Predicted effects of mutations in a helical minibinder against a hydrogenase maturation protease

The binder covers a largely nonpolar patch on the hydrogenase maturation protease from Archaeoglobales, built from helical stretches and nearby loops. Isoleucine, leucine and alanine side chains dominate it, joined by a tyrosine, a threonine and several aspartates. A binder here must therefore offer greasy surface while respecting negative charge. Everything below, structures and outcomes alike, is computed rather than measured: the outcomes are predictions of binding that rest on a model's own scoring of the interface.

Target sequence: MKLVVCIGSDIGSDSFGFKVAERIRGKVNARLEEVTNYIDILTLLYDERYDMLIVVDAVRGEEDYRLVEFEVKTSGVVKAFLSHSISFFDAIKLAKALGILPGRVIVVGMGMSSLEVNEEKMDEVVELAAERVIELCSE
Starting binder sequence: SMTLKEKFDKIVKKYEKKIKKLRKKGDATLEQAKKVAYDLVEEYLGEDEDLAEAKKLIYEFLVNRFQQ

The two are predicted to dock like this:
Amino acid sequence: MKLVVCIGSDIGSDSFGFKVAERIRGKVNARLEEVTNYIDILTLLYDERYDMLIVVDAVRGEEDYRLVEFEVKTSGVVKAFLSHSISFFDAIKLAKALGILPGRVIVVGMGMSSLEVNEEKMDEVVELAAERVIELCSE
Amino acid sequence: SMTLKEKFDKIVKKYEKKIKKLRKKGDATLEQAKKVAYDLVEEYLGEDEDLAEAKKLIYEFLVNRFQQ
Repeated sequence: MKLVVCIGSDIGSDSFGFKVAERIRGKVNARLEEVTNYIDILTLLYDERYDMLIVVDAVRGEEDYRLVEFEVKTSGVVKAFLSHSISFFDAIKLAKALGILPGRVIVVGMGMSSLEVNEEKMDEVVELAAERVIELCSE
Repeated sequence: SMTLKEKFDKIVKKYEKKIKKLRKKGDATLEQAKKVAYDLVEEYLGEDEDLAEAKKLIYEFLVNRFQQ
């Protein structure tokens, strides 16, 4: 089974993950969860085993409004700066050390450097991200 | 010695048992849950600086489970 975790809040660009969740609800062959923190990811991984984790969040350090996708490598340095980033990397490392990390961890994100956002541009990226998440859940 | 996974599993098992006992007595407050979580994390993981972030995350995980 696959797990999709959409991370965020209701504020500006930090709403990206929740908007993607809205677009994909009922359309993915996966468990879909909306969370505001990375501790909830550990709870989800502890309670049930998954073969893939897809994390949907805004990403710092990329061009604004760029759709990005990368696989998280636990044996190396993860360079992506998610909007909640320090706790994410440590949570992933802990999950691996505990034997509960899925074999694949993929981030699908939108590059964003500020909370101020053009809603129309963000909505375009939300559609692209939703299509990609649906495709990943069908693999 | 015990692996981190084995220590974690024991921490969670003991935490759930202690919280269940507190709930039966009507003493299960958030402050008591935090104390139990802290004490168990310190007991099993100690003062290892290499585990500082793991200790914080395991503590937060336990407190989160109490609130659910």

The starting binder, a 68-residue minibinder, uses its first and third helices. On helix 1, Lys5 and Phe8 pack against target Leu98, and Phe8 and Val12 against target Tyr46. On helix 3, Leu57 covers target Asp90 and Leu94, Glu60 and Asn64 meet target Ile39, and Phe61 packs on target Leu42, Thr43 and Tyr46. Asn64 also hydrogen-bonds to target Asp40, and Arg65 forms a salt bridge with target Asp47. Glu53 sits close to target Asp90, a pairing of like charges.

The first variant carries Lys5→Phe, Phe8→Ile, Asp9→Trp and Phe61→Trp. It scores far below the starting design, which stays the best design so far. The model finds no reliable placement for it, so its new contacts cannot be read. The mutations alter three packing residues plus Asp9, which lies near target Tyr46. The larger tryptophan at 61 may crowd the pocket that phenylalanine fills, but the four changes cannot be separated.

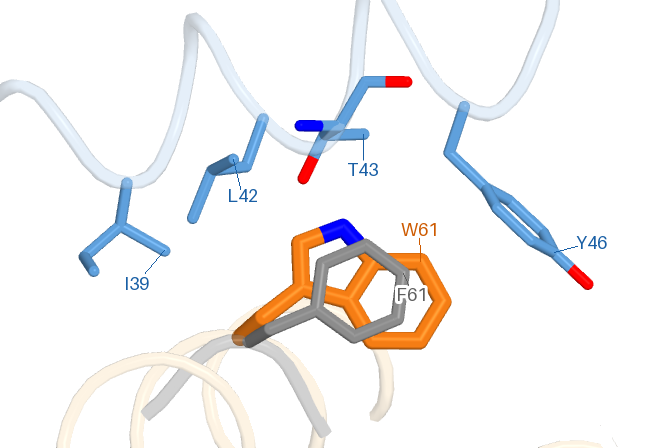
Close-up of Phe61→Trp laid onto the earlier design's pose, with the old side chain gray, the new one orange and target Ile39, Leu42, Thr43 and Tyr46 blue. Each close-up shows one of several predicted models, with close polar atoms joined by dashes; a bond that most other predictions lack is treated as absent in the text.

The second variant combines Lys5→Trp with Glu53→Leu. It outperforms the starting design in silico and becomes the best design so far. Lys5 touched only target Leu98, whereas Trp5 packs on target Tyr46, Leu98 and Ile100. Leu53 now packs on target Asp90 where Glu53 had set like charges together, and binder Asp9 gains a hydrogen bond to target Tyr46. Broader aromatic contact and relief of charge repulsion probably both contribute, though their shares are unknown.

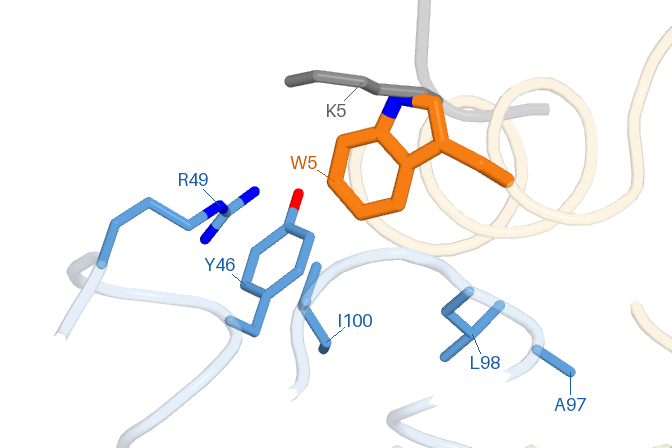
Close-up of Lys5→Trp with target Tyr46, Arg49, Ala97, Leu98 and Ile100.

The third variant brings Phe8→Leu, Asn64→Gln and Arg65→Thr. Its predicted affinity falls steeply, and it is set aside. Before the change, Phe8 packs on target Tyr46 and Leu98, Asn64 reaches target Ile39 and Asp40, and Arg65 pairs with target Asp47. No dependable pose emerges afterwards. Threonine has no positive charge to offer Asp47, which may be part of the loss.

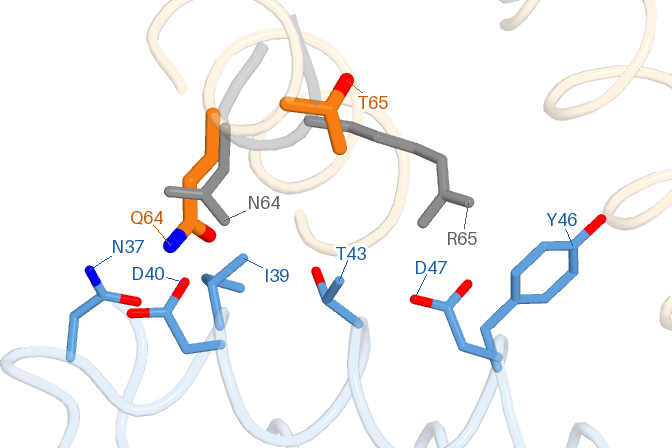
Close-up of Asn64→Gln and Arg65→Thr laid onto the earlier design's pose, with target Asn37, Ile39, Asp40, Thr43, Tyr46 and Asp47.

The fourth variant holds Asp9→Asn, Val36→Ala and Phe61→Met. It is predicted to strengthen binding, and it replaces the best design so far. Asn9 keeps the hydrogen bond to target Tyr46, and position 36, on helix 2, has no steady target contact in either form. Met61 retains target Leu42, Thr43 and Tyr46 and adds Ile39, while Arg65 stops packing on Tyr46 but keeps its salt bridge. Methionine's flexible, nonpolar chain plausibly suits this pocket, although the three mutations were not tested apart.

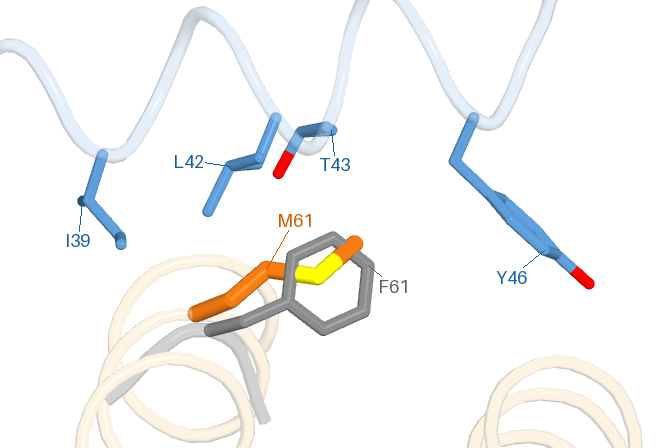
Close-up of Phe61→Met with target Ile39, Leu42, Thr43 and Tyr46.

The fifth variant introduces Lys13→Phe, Glu60→Phe and Arg65→Leu. These are expected to hurt binding badly, so the best design so far is unchanged. Lys13 and Glu60 make only marginal contact, with target Tyr46 and Ile39 respectively, but Arg65 holds the salt bridge to target Asp47. The binder's position is no longer predicted with confidence. Leucine cannot replace that charge pairing, a likely but unproven contributor.

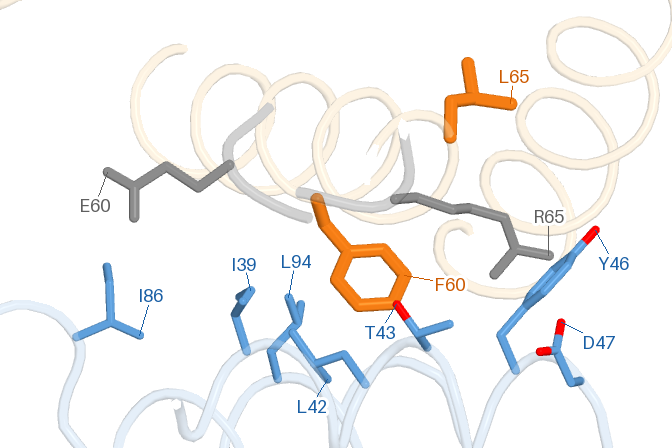
Close-up of Arg65→Leu and Glu60→Phe laid onto the earlier design's pose, with target Ile39, Leu42, Thr43, Tyr46, Asp47, Ile86 and Leu94.

The sixth variant pairs Ile19→Ala with Asn64→Ser. Its predicted affinity is essentially level with the best design so far, which is retained. Residue 19 has no steady contact with the target before or after. Asn64 only grazes target Asn37, Ile39 and Asp40, while Ser64 forms a hydrogen bond to Asp40. The small polar side chain seems to be tolerated, but that extra bond brings no visible gain in this pairing.

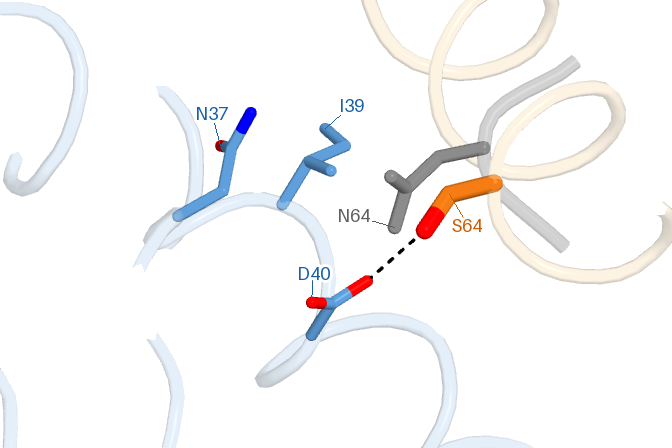
Close-up of Asn64→Ser with target Asn37, Ile39 and Asp40.

The seventh variant has Leu4→Phe and Asn9→Val. It underperforms in silico by a wide margin and is not carried forward. Leu4 packs on target Leu98, and Asn9 hydrogen-bonds to target Tyr46; the variant yields no trustworthy arrangement to compare. Valine's side chain cannot hydrogen-bond, which may explain some of the drop, but the larger Phe4 could matter too.

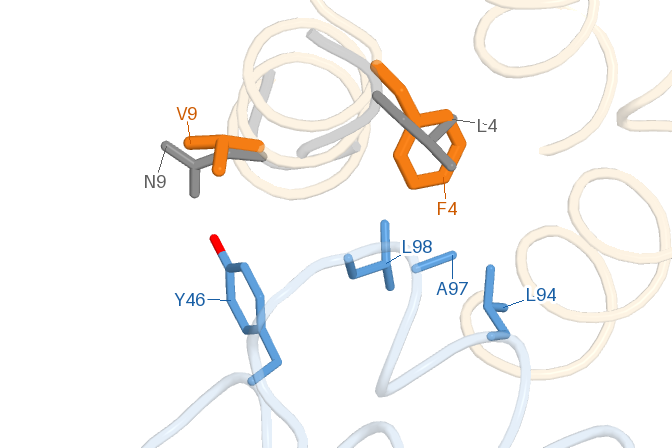
Close-up of Leu4→Phe and Asn9→Val laid onto the earlier design's pose, with target Tyr46, Leu94, Ala97 and Leu98.

The eighth variant contains Ala54→Gly, Lys56→His, Leu57→Glu and Asn64→Pro. It is predicted to weaken binding severely, leaving the best design so far in place. Leu57 packs on target Asp90 and Leu94, Ala54 lightly touches Leu94, Asn64 lies near Asp40, and Lys56 has no steady contact. The new interface is unresolved. Glu57 would put negative charge near Asp90, a plausible penalty within a four-part change.

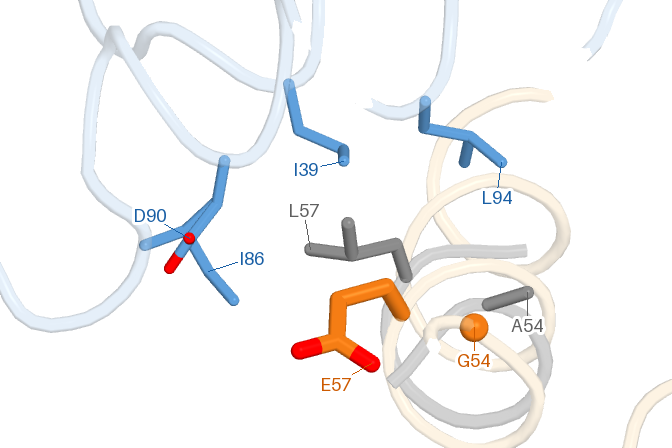
Close-up of Leu57→Glu and Ala54→Gly laid onto the earlier design's pose, with target Ile39, Ile86, Asp90 and Leu94.

The ninth variant joins Tyr15→Phe, Glu49→Pro, Asp50→Glu and Asn64→Ser. It scores above the best design so far and takes its place. Ser64 again hydrogen-bonds to target Asp40, where Asn64 made only slight contact. Residues 15, 49 and 50 have no steady target contact in either version. Since Asn64→Ser brought no clear gain alongside Ile19→Ala, the contacts do not explain this improvement.

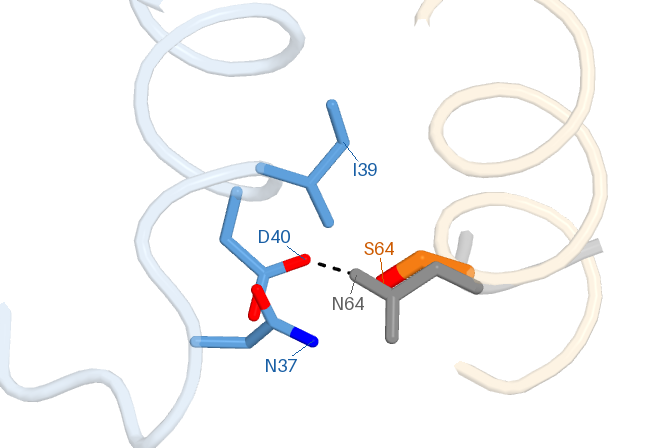
Close-up of Asn64→Ser with target Asn37, Ile39 and Asp40.

The tenth variant makes Asn9→Lys, Lys13→Ile and Met61→Gln. Predicted affinity drops heavily, and the mutations are not kept. They affect the hydrogen bond from Asn9 to target Tyr46, a slight contact from Lys13 to the same residue, and Met61's packing on target Ile39, Leu42, Thr43 and Tyr46. No firm pose replaces them. Glutamine's polar end may fit this greasy pocket poorly.

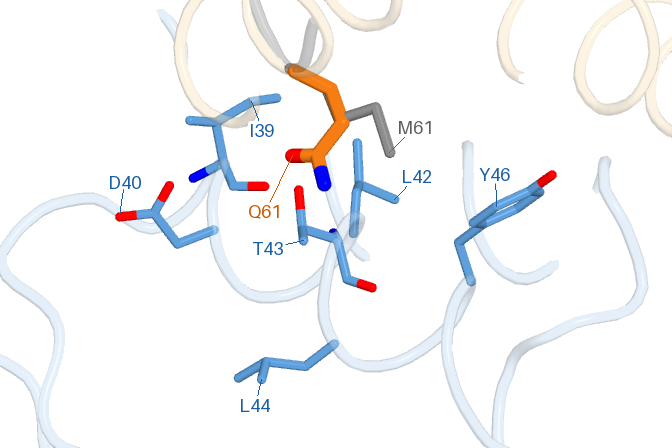
Close-up of Met61→Gln laid onto the earlier design's pose, with target Ile39, Asp40, Leu42, Thr43, Leu44 and Tyr46.

The eleventh variant comprises Phe8→Trp, Val12→Glu, Ala54→Lys and Ser64→Tyr. It falls far short of the best design so far in silico, and that design stands. Phe8 packs on target Tyr46 and Leu98, Val12 on Tyr46, and Ser64 bonds to Asp40; Ala54 barely meets Leu94. The altered contacts remain undefined. Glu12 would swap a nonpolar contact for a charged group, one possible cause among four.

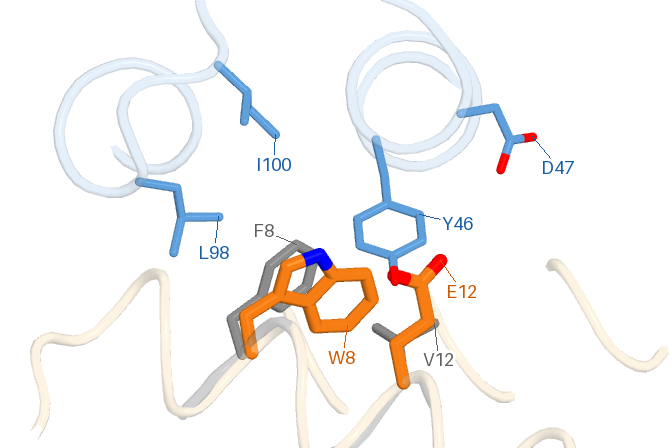
Close-up of Phe8→Trp and Val12→Glu laid onto the earlier design's pose, with target Tyr46, Asp47, Leu98 and Ile100.

The twelfth variant assembles Trp5→Lys, Glu50→Asp, Leu53→Asp and Met61→Phe. It is expected to bind much more weakly, so it is discarded. Here the new contacts are visible: Lys5 keeps only target Leu98, Asp53 sits near the like-charged Asp90, and Phe61 loses Ile39. Residue 50 stays clear of the target. Elsewhere, Arg65 gains packing on Tyr46, but Leu4, Asn9 and Leu57 lose contacts with Leu98, Tyr46 and Ile39. Lost nonpolar contact and renewed repulsion fit the result, without revealing which matters most.

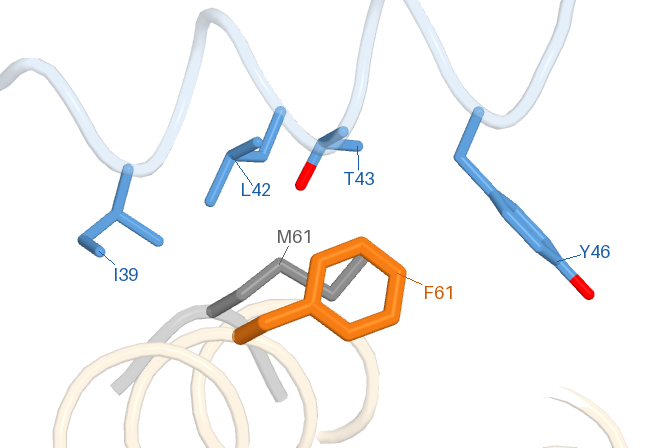
Close-up of Met61→Phe with target Ile39, Leu42, Thr43 and Tyr46.

The thirteenth variant bears Glu50→Ala, Leu53→Ile and Met61→Gln. Predicted binding weakens greatly, and the best design so far persists. Glu50 makes no steady contact, Leu53 packs on target Asp90, and Met61 packs on target Ile39, Leu42, Thr43 and Tyr46. The model gives no secure view of the new interface. Polar Gln61 is again a plausible burden, though not an isolated one.

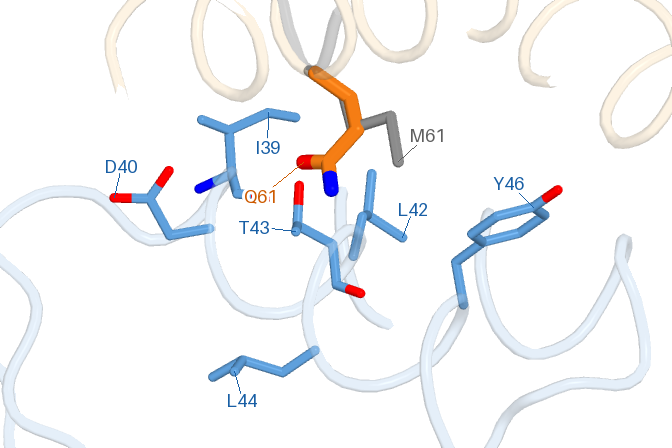
Close-up of Met61→Gln laid onto the earlier design's pose, with target Ile39, Asp40, Leu42, Thr43, Leu44 and Tyr46.

The fourteenth variant includes Val12→Phe, Pro49→Met and Arg65→Tyr. It scores far lower than the best design so far and is dropped. Val12 packs on target Tyr46; Arg65 packs on target Thr43 and pairs with Asp47; Pro49 has no steady contact. How the variant would sit is unclear. Tyrosine lacks arginine's positive charge, so a lost salt bridge may contribute.

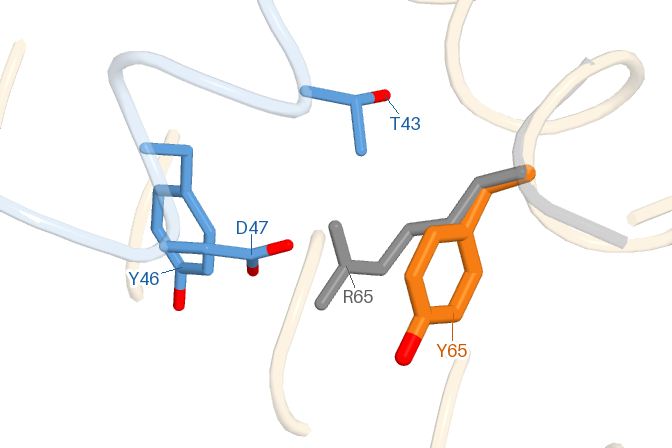
Close-up of Arg65→Tyr laid onto the earlier design's pose, with target Thr43, Tyr46 and Asp47.

The fifteenth variant unites Val12→Pro, Ala28→Pro, Glu50→Asp and Met61→Phe. These mutations are predicted to damage binding heavily, and none is adopted. Val12 and Met61 both pack on target Tyr46, and Met61 also covers Ile39, Leu42 and Thr43; residues 28 and 50 lack steady contact. The resulting pose is uncertain. Proline commonly disturbs helices, so Pro12 may disrupt helix 1.

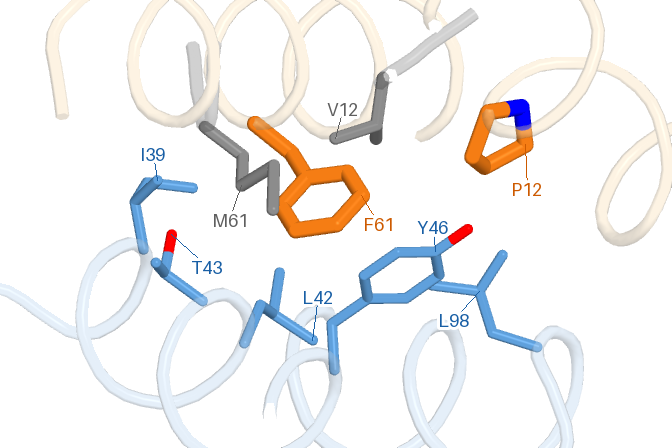
Close-up of Met61→Phe and Val12→Pro with target Ile39, Leu42, Thr43, Tyr46 and Leu98.

The sixteenth variant features Phe8→His, Leu51→Met, Met61→Thr and Gln68→Ala. Its predicted affinity is far lower, and the best design so far remains. Phe8 packs on target Tyr46 and Leu98, Met61 fills its four-residue pocket, and Gln68 hydrogen-bonds to target Asp40; Leu51 has no steady contact. No settled replacement interface appears. The shorter Thr61 probably offers less nonpolar contact, but other losses are possible.

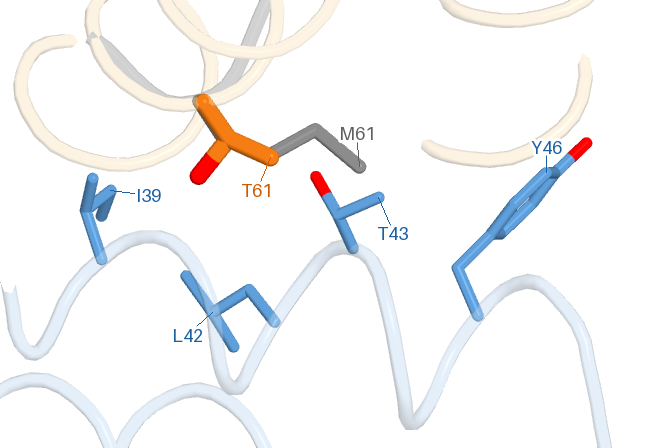
Close-up of Met61→Thr laid onto the earlier design's pose, with target Ile39, Leu42, Thr43 and Tyr46.

The seventeenth variant applies Glu50→Arg, Met61→Tyr and Gln68→Met. It ranks well below the best design so far in silico and is rejected. Glu50 has no steady target contact, whereas Met61 packs on target Ile39, Leu42, Thr43 and Tyr46, and Gln68 hydrogen-bonds to Asp40. The variant's own contacts cannot be established. Methionine's side chain is a poor substitute for glutamine's hydrogen bonding, which may account for part of the fall.

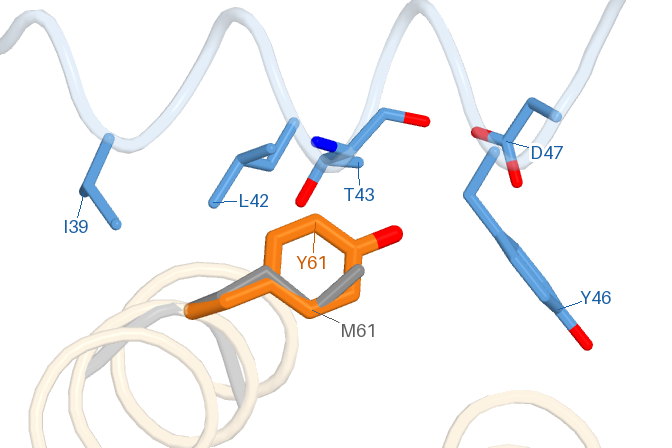
Close-up of Met61→Tyr laid onto the earlier design's pose, with target Ile39, Leu42, Thr43, Tyr46 and Asp47.

The overall best is the ninth variant, with predicted affinity far above that of the starting design. It combines the mutations carried forward from the second, fourth and ninth variants.

Final binder sequence: SMTLWEKFNKIVKKFEKKIKKLRKKGDATLEQAKKAAYDLVEEYLGEDPELALAKKLIYEMLVSRFQQ

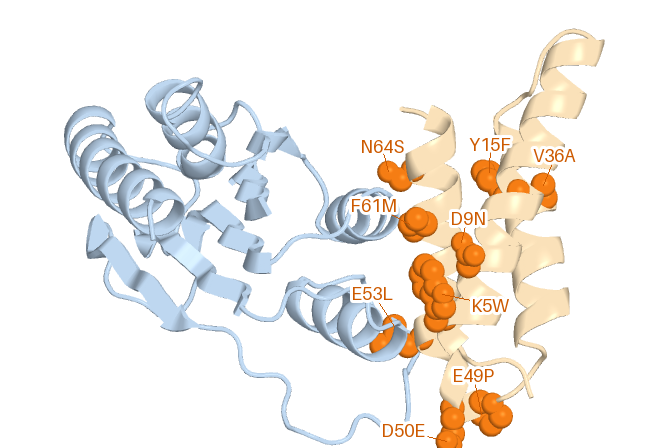
The whole final complex, with the target pale blue, the binder pale orange and the side chains that differ from the start shown as orange spheres.

For this target, the predictions favor a nonpolar face on helices 1 and 3 with a few well-placed polar groups. On helix 1, they favor tryptophan at 5, phenylalanine at 8 and valine at 12, all against target Tyr46, with 5 and 8 also covering Leu98. Leu4 adds contact with Leu98, and asparagine at 9 supplies a hydrogen bond to Tyr46. On helix 3, leucine at 53 and 57 suits the surface around target Asp90, where acidic side chains are best avoided. Methionine at 61 is favored for the pocket of Ile39, Leu42, Thr43 and Tyr46; phenylalanine serves in the starting design, but every variant replacing Met61 scores far worse, always alongside other mutations. A small polar residue at 64 and glutamine at 68 can hydrogen-bond to target Asp40, while arginine at 65 pairs with Asp47, and every variant that removes it fares badly. Most of these lessons come from combined mutations, so they are guides to what the model prefers, not proof of what any single residue contributes.